The target, an NlpC/P60 domain-containing protein from Chitinophagaceae: MKRLSFLSYGFGFFLLMLASCSGSRKTTNQYETIVVKPADPAPNARAETKLMAKYAAWLKVSPDSLSNVVLYAFIDKWLKTPYKYGGIDEKGIDCSGFIQRLLNDVYNIQVPRTSAQQFFTKNVEAFHDKTYFSEGDLVFFCTVPGNPISHVGMYLKNRYFINASTSSGVSLANLDDPYWKKRFVAAGRVRIVNKPAATNKNQHQTKSARQ

The starting design, a 72-residue minibinder: MSKEKLEKAKKIARDFGSEIIVKDGKYKILLKIEEDDTEEEIDKAIKKSMKKLKYMTPEQVNLILEVLKEDA

Predicted complex (target, then binder):
Amino acid sequence: MKRLSFLSYGFGFFLLMLASCSGSRKTTNQYETIVVKPADPAPNARAETKLMAKYAAWLKVSPDSLSNVVLYAFIDKWLKTPYKYGGIDEKGIDCSGFIQRLLNDVYNIQVPRTSAQQFFTKNVEAFHDKTYFSEGDLVFFCTVPGNPISHVGMYLKNRYFINASTSSGVSLANLDDPYWKKRFVAAGRVRIVNKPAATNKNQHQTKSARQ
Amino acid sequence: MSKEKLEKAKKIARDFGSEIIVKDGKYKILLKIEEDDTEEEIDKAIKKSMKKLKYMTPEQVNLILEVLKEDA
């Protein structure tokens, strides 16, 4: 309210002062009125472009094929976080703890603590078809003999997924790596359970909680 | 896959709060959600399912995983 009156007032003073000061002058070209090239994009837009180009290169895809900036920002923040059994934070995190944190922070979706529980929960439709992965699908593995669902990651693109592994911490991995290929047991499509629209199921990430 | 194996796997899935369904000629497993279920009802179903997971055997899990590999 006071700002509006200040602005209205200000022009009047300058106009009357222009009758008096004119010139001011100083203006514009003397101070900062130069003809400049179009400004660079805003700092956050430039940083997002660099982020997405980096991950597109690592996933060996076109940058235009990646659109979930929040997901890749989350992944980038957590990269190389060490593995810790039972871990839940940046000091150390385990496979299902990482997925739990990722789904909460990126998608606003709550899932249970363990990989087996995540496979059987309401937000996850389990399937085995290896040819039908979409970004945001969970990928489940048997990495502990006698525990058929003992590891979990999230599929990204071009056969790459993100996980917290005992050997590398939070890192990218590929489904065609012999180690992971041998251990793959199933995938799970993450869904929003609140009165789902049937036509939304083919692109999980487009229905993320960020909407 | 035998009918007996499939029915056993369906029973196991139901015991853990899920159903085995057929979609696009393939088996899938999901929690059955009624159109009018409330958030509270869904949360109860999850808690019930999570309690039962403590007692799931590797053999039960493997049977379910074997069904997922089959075409319907």
């Amino acid at each position: 309210m006071k700002r509006l009156s200040f602005l209205s007032y200000g022009f009047g003073f300058f106009l009357l002062m222009l009758a008096s000061c004119s010139g001011s002058r100083k203006t514009t070209n003397q101070y900062e009125t130069i003809v400049v090239k179009p400004a660079d994009p805003a700092p956050n837009a430039r940083a997002e472009t660099k982020l997405m180009a980096k991950y597109a290169a690592w996933l060996k895809v076109s940058p235009d094929s990646l659109s979930n900036v929040v997901l890749y920002a989350f992944i980038d923040k957590w990269l190389k976080t060490p593995y810790k059994y039972g871990g839940i934070d940046e000091k150390g995190i385990d496979c299902s703890g990482f997925i739990q944190r990722l789904l909460n922070d990126v998608y606003n979706i709550q899932v249970p603590r363990t990989s087996a529980q995540q496979f059987f929960t309401k937000n996850v439709e389990a399937f085995h078809d290896k040819t039908y992965f979409s970004e945001g699908d969970l990928v489940f593995f048997c990495t502990v003999p006698g525990n058929p669902i003992s590891h979990v990651g999230m599929y990204l693109k071009n056969r790459y997924f993100i996980n917290a592994s005992t050997s590398s911490g939070v890192s990218l991995a590929n489904l065609d790596d012999p180690y992971w290929k041998k251990r793959f047991v199933a995938a799970g499509r993450v869904r929003i359970v609140n009165k789902p629209a049937a036509t939304n199921k083919n692109q999980h990430q487009t229905k993320s909680a960020r909407q | 896959m035998s009918k007996e194996k499939l029915e056993k796997a369906k029973k196991i899935a139901r015991d853990f709060g899920s159903e085995i369904i057929v979609k696009d000629g393939k088996y899938k497993i999901l929690l059955k959600i009624e159109e009018d279920d409330t958030e509270e009802e869904i949360d109860k179903a999850i808690k019930k399912s999570m309690k039962k997971l403590k007692y799931m055997t590797p053999e039960q899990v493997n049977l379910i995983l074997e069904v997922l590999k089959e075409d319907a």

The site on the target combines a hydrophobic patch (Phe119, Phe120, Pro148, Ile149, Val185) with a strand running from Val124 to Phe127, which carries the acidic Glu125. The target's surrounding loops add Thr121, Lys122, His128, Arg191, Lys207 and Arg210. All structures and binding outcomes here are predicted by computation, and none is measured. The starting design is the current lead at the outset, and it cannot be placed reliably on the target.

## Mutant 1

What does Asn62Glu, in the binder's third helix, do?

It is expected to reduce affinity. A neutral amide becomes a negative charge, but neither design has a dependable pose from which to read a cause.

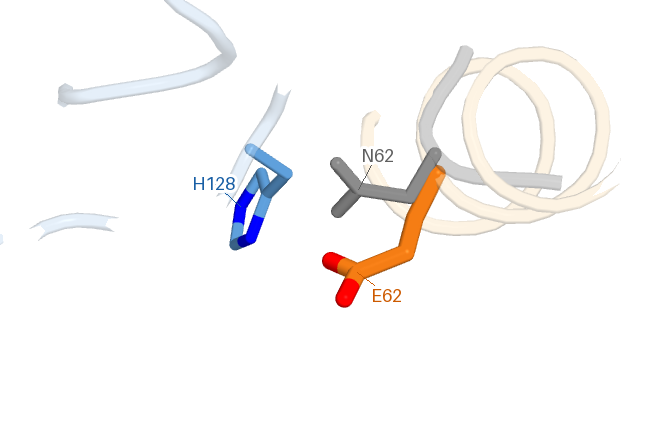
Asn62Glu and target His128, with the old binder laid onto the new pose, the old side chain gray, the new one orange and the target blue. Throughout, dashed lines are the polar contacts of just the one model drawn; the description keeps to bonds found in a majority of the models.

## Mutant 2

How does Lys69Tyr fare, further along that helix?

The mutant is predicted to bind worse. It trades a flexible positive side chain for an aromatic ring, and its placement remains uncertain.

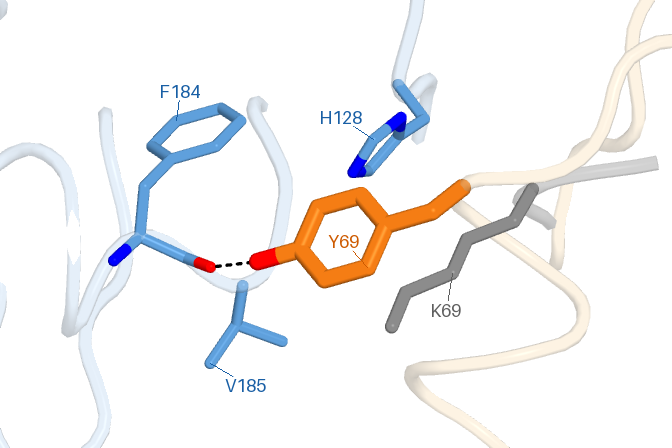
Lys69Tyr with target His128, Phe184 and Val185.

## Mutant 3

What if the loop mutation Lys32Tyr accompanies Asn62Glu?

The pair is expected to reduce affinity. Both make the binder more negative, but there are no trustworthy contacts to explain the loss.

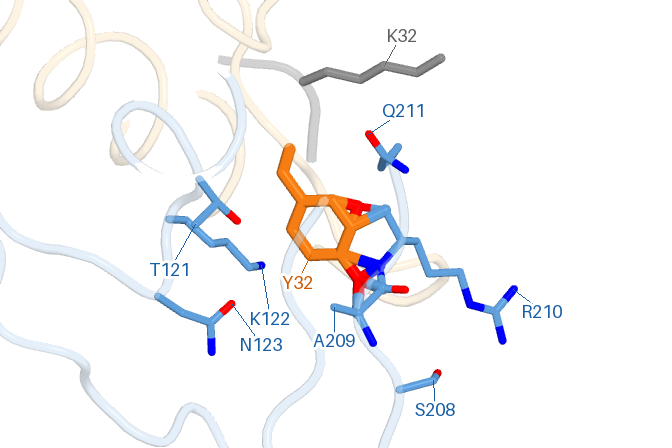
Lys32Tyr with target Lys122 and Arg210, the old binder overlaid on the new pose.

## Mutant 4

What comes of Asp43Glu in the second helix with Lys69Phe in the third?

Worse binding is predicted. One mutation lengthens an acid and the other replaces a charge with a hydrophobic ring, and no clear pose emerges.

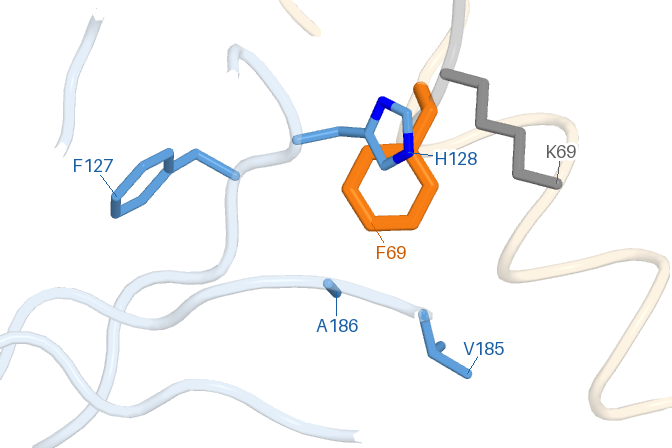
Lys69Phe with target Phe127, His128 and Val185.

## Mutant 5

How does a smaller ring, Lys69His, compare with the current lead?

It too is expected to reduce affinity, with its position unresolved. Tyrosine and histidine each fall short of lysine here.

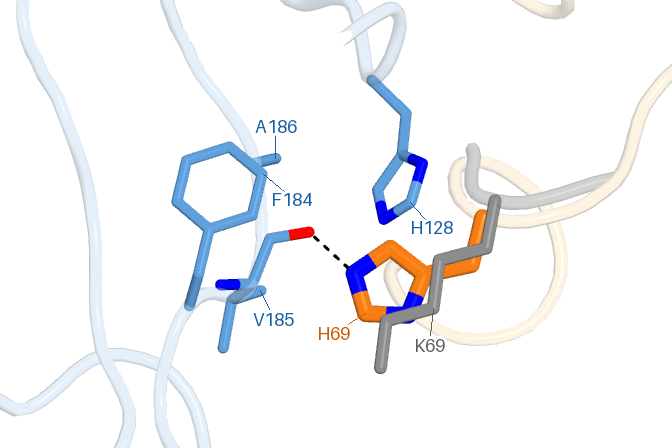
Lys69His with target His128 and Phe184, the old binder overlaid on the new pose.

## Mutant 6

What is the effect of Ser49Phe in the second helix?

This mutant is predicted to bind worse. A small polar side chain becomes a bulky hydrophobic one, but whether it meets the target is unclear.

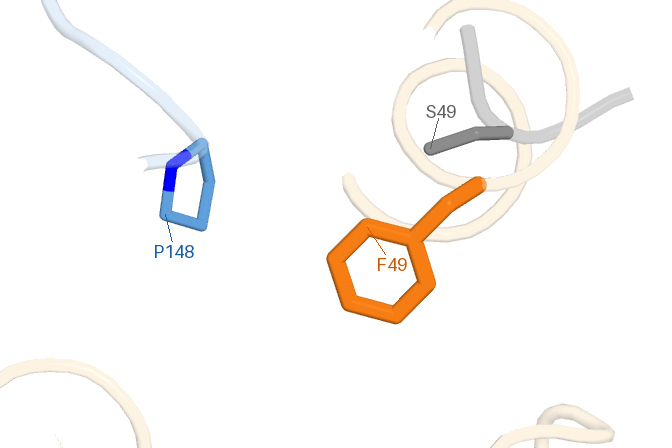
Ser49Phe with target Pro148, the old binder overlaid on the new pose.

## Mutant 7

Does Leu65Met, in the third helix, make a difference?

Yes, it is expected to reduce affinity, although methionine is also hydrophobic. No reliable pose shows why, and the starting design remains the current lead.

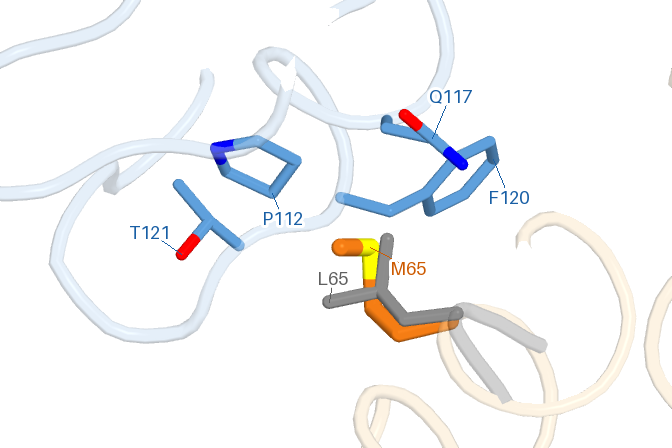
Leu65Met with target Gln117 and Phe120, the old binder overlaid on the new pose.

## Mutant 8

What do Lys28Arg and Ile29Tyr do in the binder's second strand?

Together they are expected to enhance affinity greatly, and this mutant becomes the current lead. A well-defined pose now appears. Binder Arg28 lies against target Glu125 and Phe127 and forms a salt bridge with the glutamate. Binder Tyr29 rests on target Phe120, while its backbone hydrogen-bonds to that of target Ala126.

This suggests strand-to-strand pairing, supported by complementary charges and aromatic packing. Neither mutation is tested alone, so the credit cannot be divided.

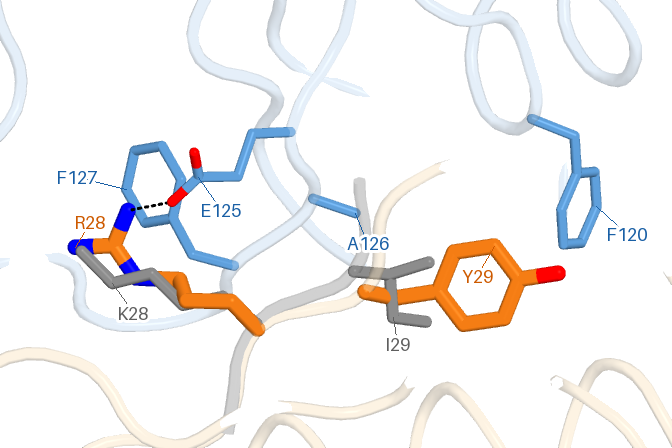
Lys28Arg and Ile29Tyr with target Phe120, Glu125, Ala126 and Phe127.

## Mutant 9

How does the third helix respond to Leu65Glu and Leu68Gly?

The mutant is predicted to bind far worse, and it loses the defined pose. In the current lead, Leu65 sits against target Phe119 and Val185, and Leu68 against target Ala126. Glutamate probably brings a charge onto a nonpolar surface, while glycine removes packing and tends to loosen helices. Either or both could be responsible.

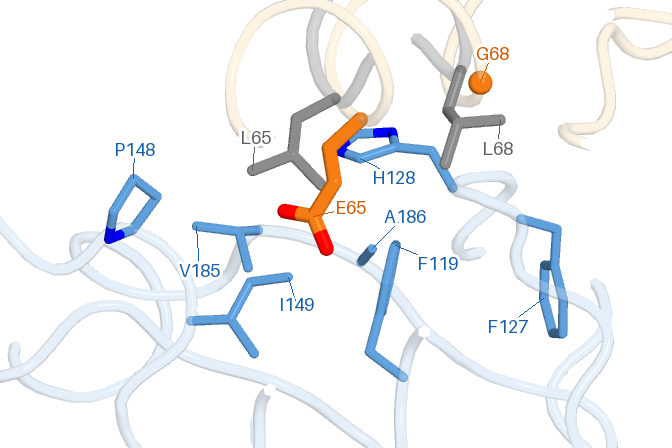
Leu65Glu and Leu68Gly with target Phe119, Phe127 and Val185, the mutant overlaid on the earlier pose.

## Mutant 10

What happens when Arg28Lys is combined with Val61Tyr?

Much worse binding is predicted, and the placement becomes uncertain. Binder Val61 nestles among target Phe120, Pro148 and Ile149 in the current lead, where tyrosine may be too large. Lysine keeps the charge of Arg28 but may fit target Glu125 and Phe127 differently. The two effects are not separated.

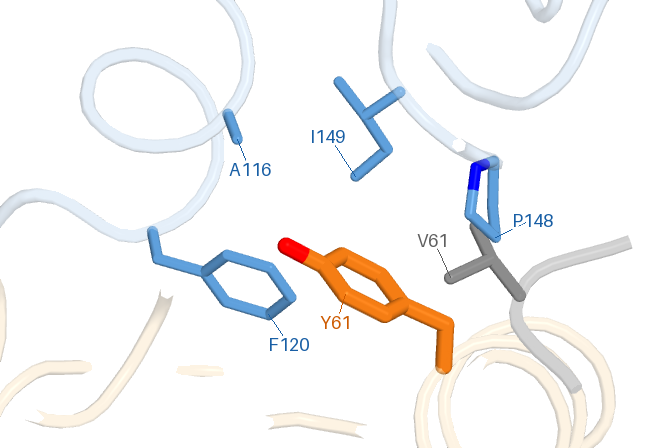
Val61Tyr with target Phe120, Pro148 and Ile149.

## Mutant 11

Where do Leu65Asp and Lys69Thr leave the design?

They are expected to reduce affinity sharply, leaving no dependable pose. An acid again replaces the leucine that covers target Phe119 and Val185, consistent with that patch disfavoring charge. Shortening binder Lys69, which reaches target His128, may also contribute.

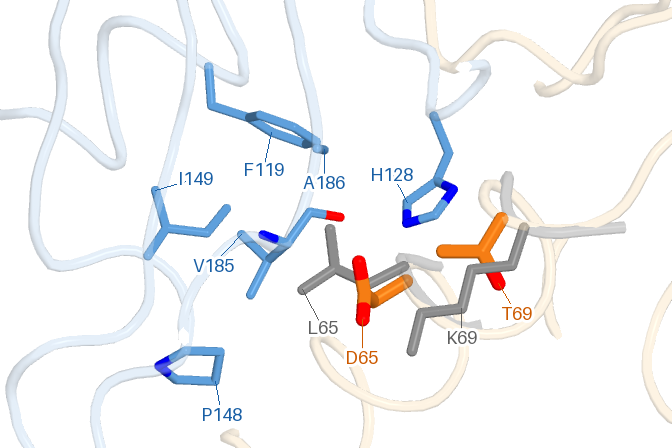
Leu65Asp and Lys69Thr with target Phe119, His128 and Val185, the mutant overlaid on the earlier pose.

## Mutant 12

What follows from Leu30Arg in the second strand and Glu66Asp in the third helix?

The mutant is predicted to bind better, and both mutations are carried forward. Binder Leu30 only lies against target Glu125, whereas arginine adds a salt bridge to it, despite approaching the like charge of target Arg191. Binder position 66 has no lasting target contact before or after.

The pose shifts, bringing binder Ile33 onto target Val193 and parting binder Met50 from target Thr121. The salt bridge is a plausible cause of the gain, though it is not isolated.

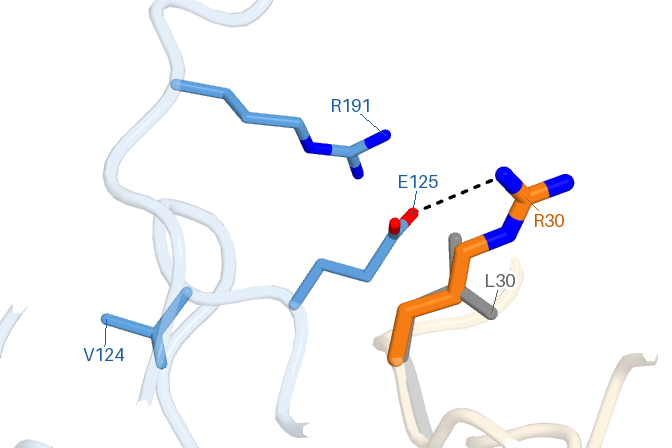
Leu30Arg with target Glu125 and Arg191, the old binder overlaid on the new pose.

## Mutant 13

How do Lys26Arg and Arg30Ser, both in the second strand, perform?

They are expected to reduce affinity greatly. Binder Ser30 still touches target Glu125 and hydrogen-bonds to target Arg191, but the salt bridge is gone. Binder position 26 exchanges contact with target Asp129 for a hydrogen bond to the backbone of target His128. The pose moves, and binder Arg28 leaves target Tyr132. The new hydrogen bonds apparently do not make up for these losses.

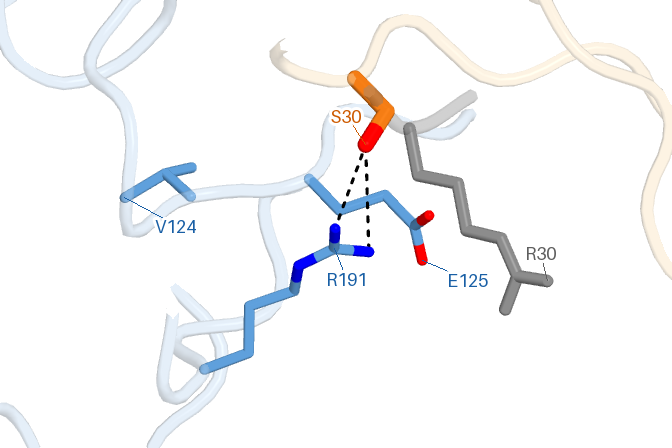
Arg30Ser with target Val124, Glu125 and Arg191.

## Mutant 14

What does Lys69Tyr do in the current lead?

Here it is predicted to bind far worse. Both side chains lie against target His128, so the contacts do not explain the drop, though its direction matches the result in the starting design.

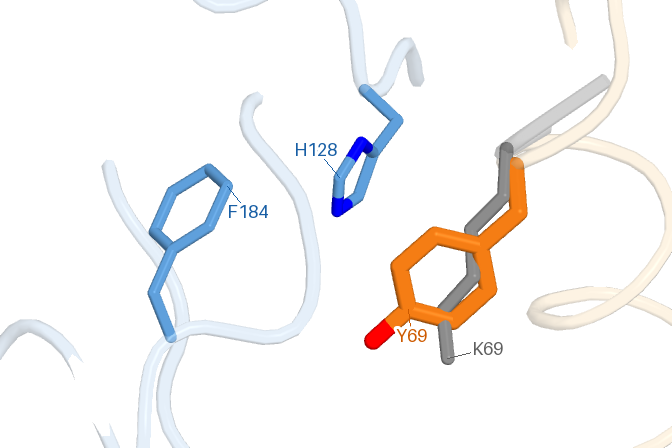
Lys69Tyr with target His128 and Phe184.

## Mutant 15

What about Asp37Trp, in a loop, together with Asn62Glu?

Predicted affinity is about the same, so the current lead stays. The pose shifts, and binder position 37 gives up its salt bridge to target Arg210 without finding another steady partner. Binder Glu62 touches target Pro148 just as asparagine does. The bridge seems dispensable, unless the two mutations offset each other.

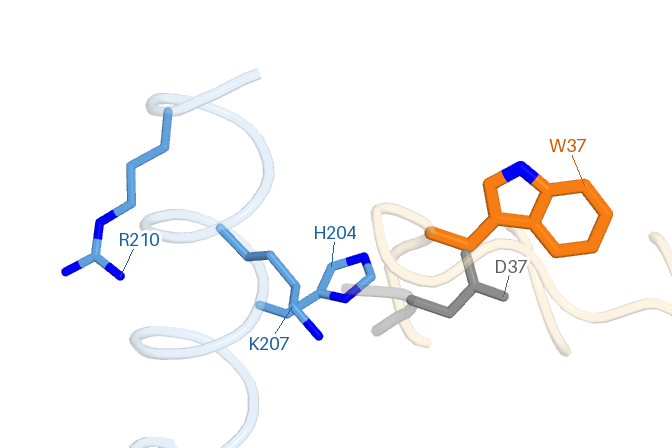
Asp37Trp with target His204, Lys207 and Arg210.

## Mutant 16

Does the neighboring mutation Asp36Ser change anything?

It is expected to leave affinity essentially unchanged, and it is not kept. Binder Asp36 touches target Lys207, while serine, in a shifted pose, holds no stable contact. This part of the loop probably contributes little.

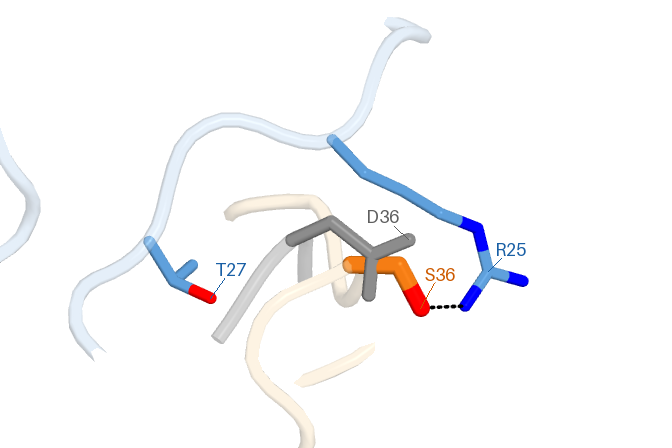
Asp36Ser with target Arg25 and Thr27, the old binder overlaid on the new pose.

## Mutant 17

How does Ile46Glu, in the second helix, fare?

It is predicted to bind far better and becomes the current lead. Isoleucine simply leans on target Lys122. Glutamate keeps that contact and adds hydrogen bonds to target Thr121 and the backbone of Lys122, suggesting that this polar loop offers donors a hydrocarbon cannot satisfy.

Elsewhere, binder Asp43 gains a salt bridge to target Lys122, and binder Met50 and Arg30 meet target Thr121 and Arg191, respectively. Binder Val61 loses touch with target Phe120.

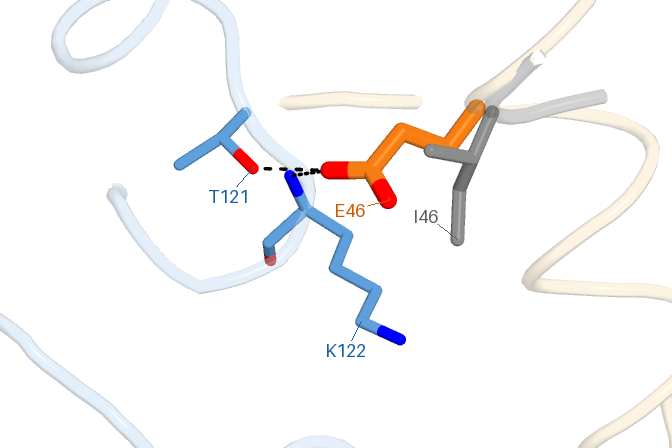
Ile46Glu with target Thr121 and Lys122.

## Mutant 18

What results from pairing Arg28Asp with Leu65Val?

The mutant is predicted to bind about as well as the current lead, which stays. Binder position 28 loses its salt bridge to target Glu125 and its contacts with target Phe127 and Tyr132. Aspartate sits near the like charge of Glu125 but bridges to target Lys130, which may compensate. Binder Val65 remains hydrophobic, keeping contact with target Val185 though not Phe119.

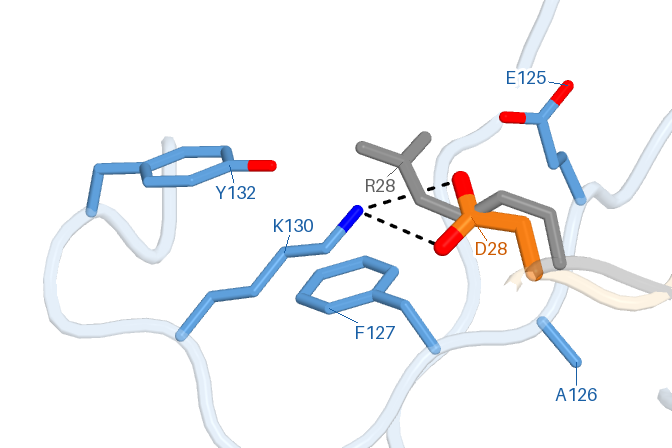
Arg28Asp with target Glu125, Phe127, Lys130 and Tyr132.

## What does this target want from a binder?

The best design overall is mutant 17, which carries Lys28Arg, Ile29Tyr, Leu30Arg, Ile46Glu and Glu66Asp and is predicted to bind far better than the start.

Its sequence: MSKEKLEKAKKIARDFGSEIIVKDGKYRYRLKIEEDDTEEEIDKAEKKSMKKLKYMTPEQVNLILDVLKEDA

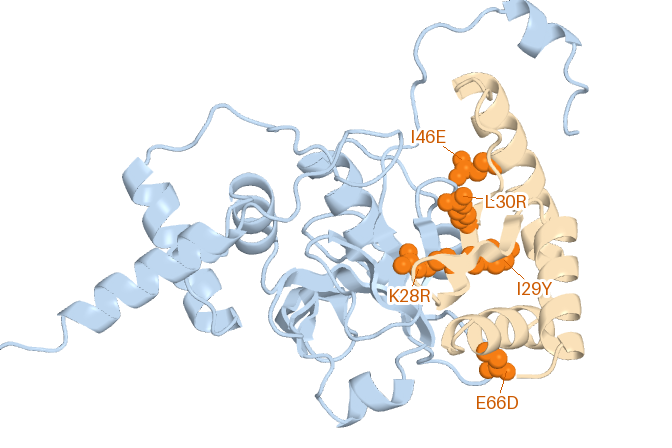
The whole final complex, with the target pale blue, the binder pale orange and side chains that differ from the start as orange spheres.

The predictions favor a binder strand that pairs with the target's backbone at Ala126, with Tyr29 against target Phe120 and Arg30 bridging to target Glu125. Binder Arg28 also bridges to Glu125, although aspartate is tolerated there alongside Leu65Val. The clearest single preference is for glutamate at binder position 46, where it hydrogen-bonds to the target's Thr121 and Lys122 loop.

On the binder's third helix, the predictions favor modest hydrophobic side chains at positions 61, 65 and 68, and lysine at 69 beside target His128. The loop acids at binder positions 36 and 37 appear to matter less, despite their salt bridges. Rings at binder position 69 are best avoided. So, on the less direct evidence of paired mutations, are an acid at 65, glycine at 68, tyrosine at 61 and serine at 30.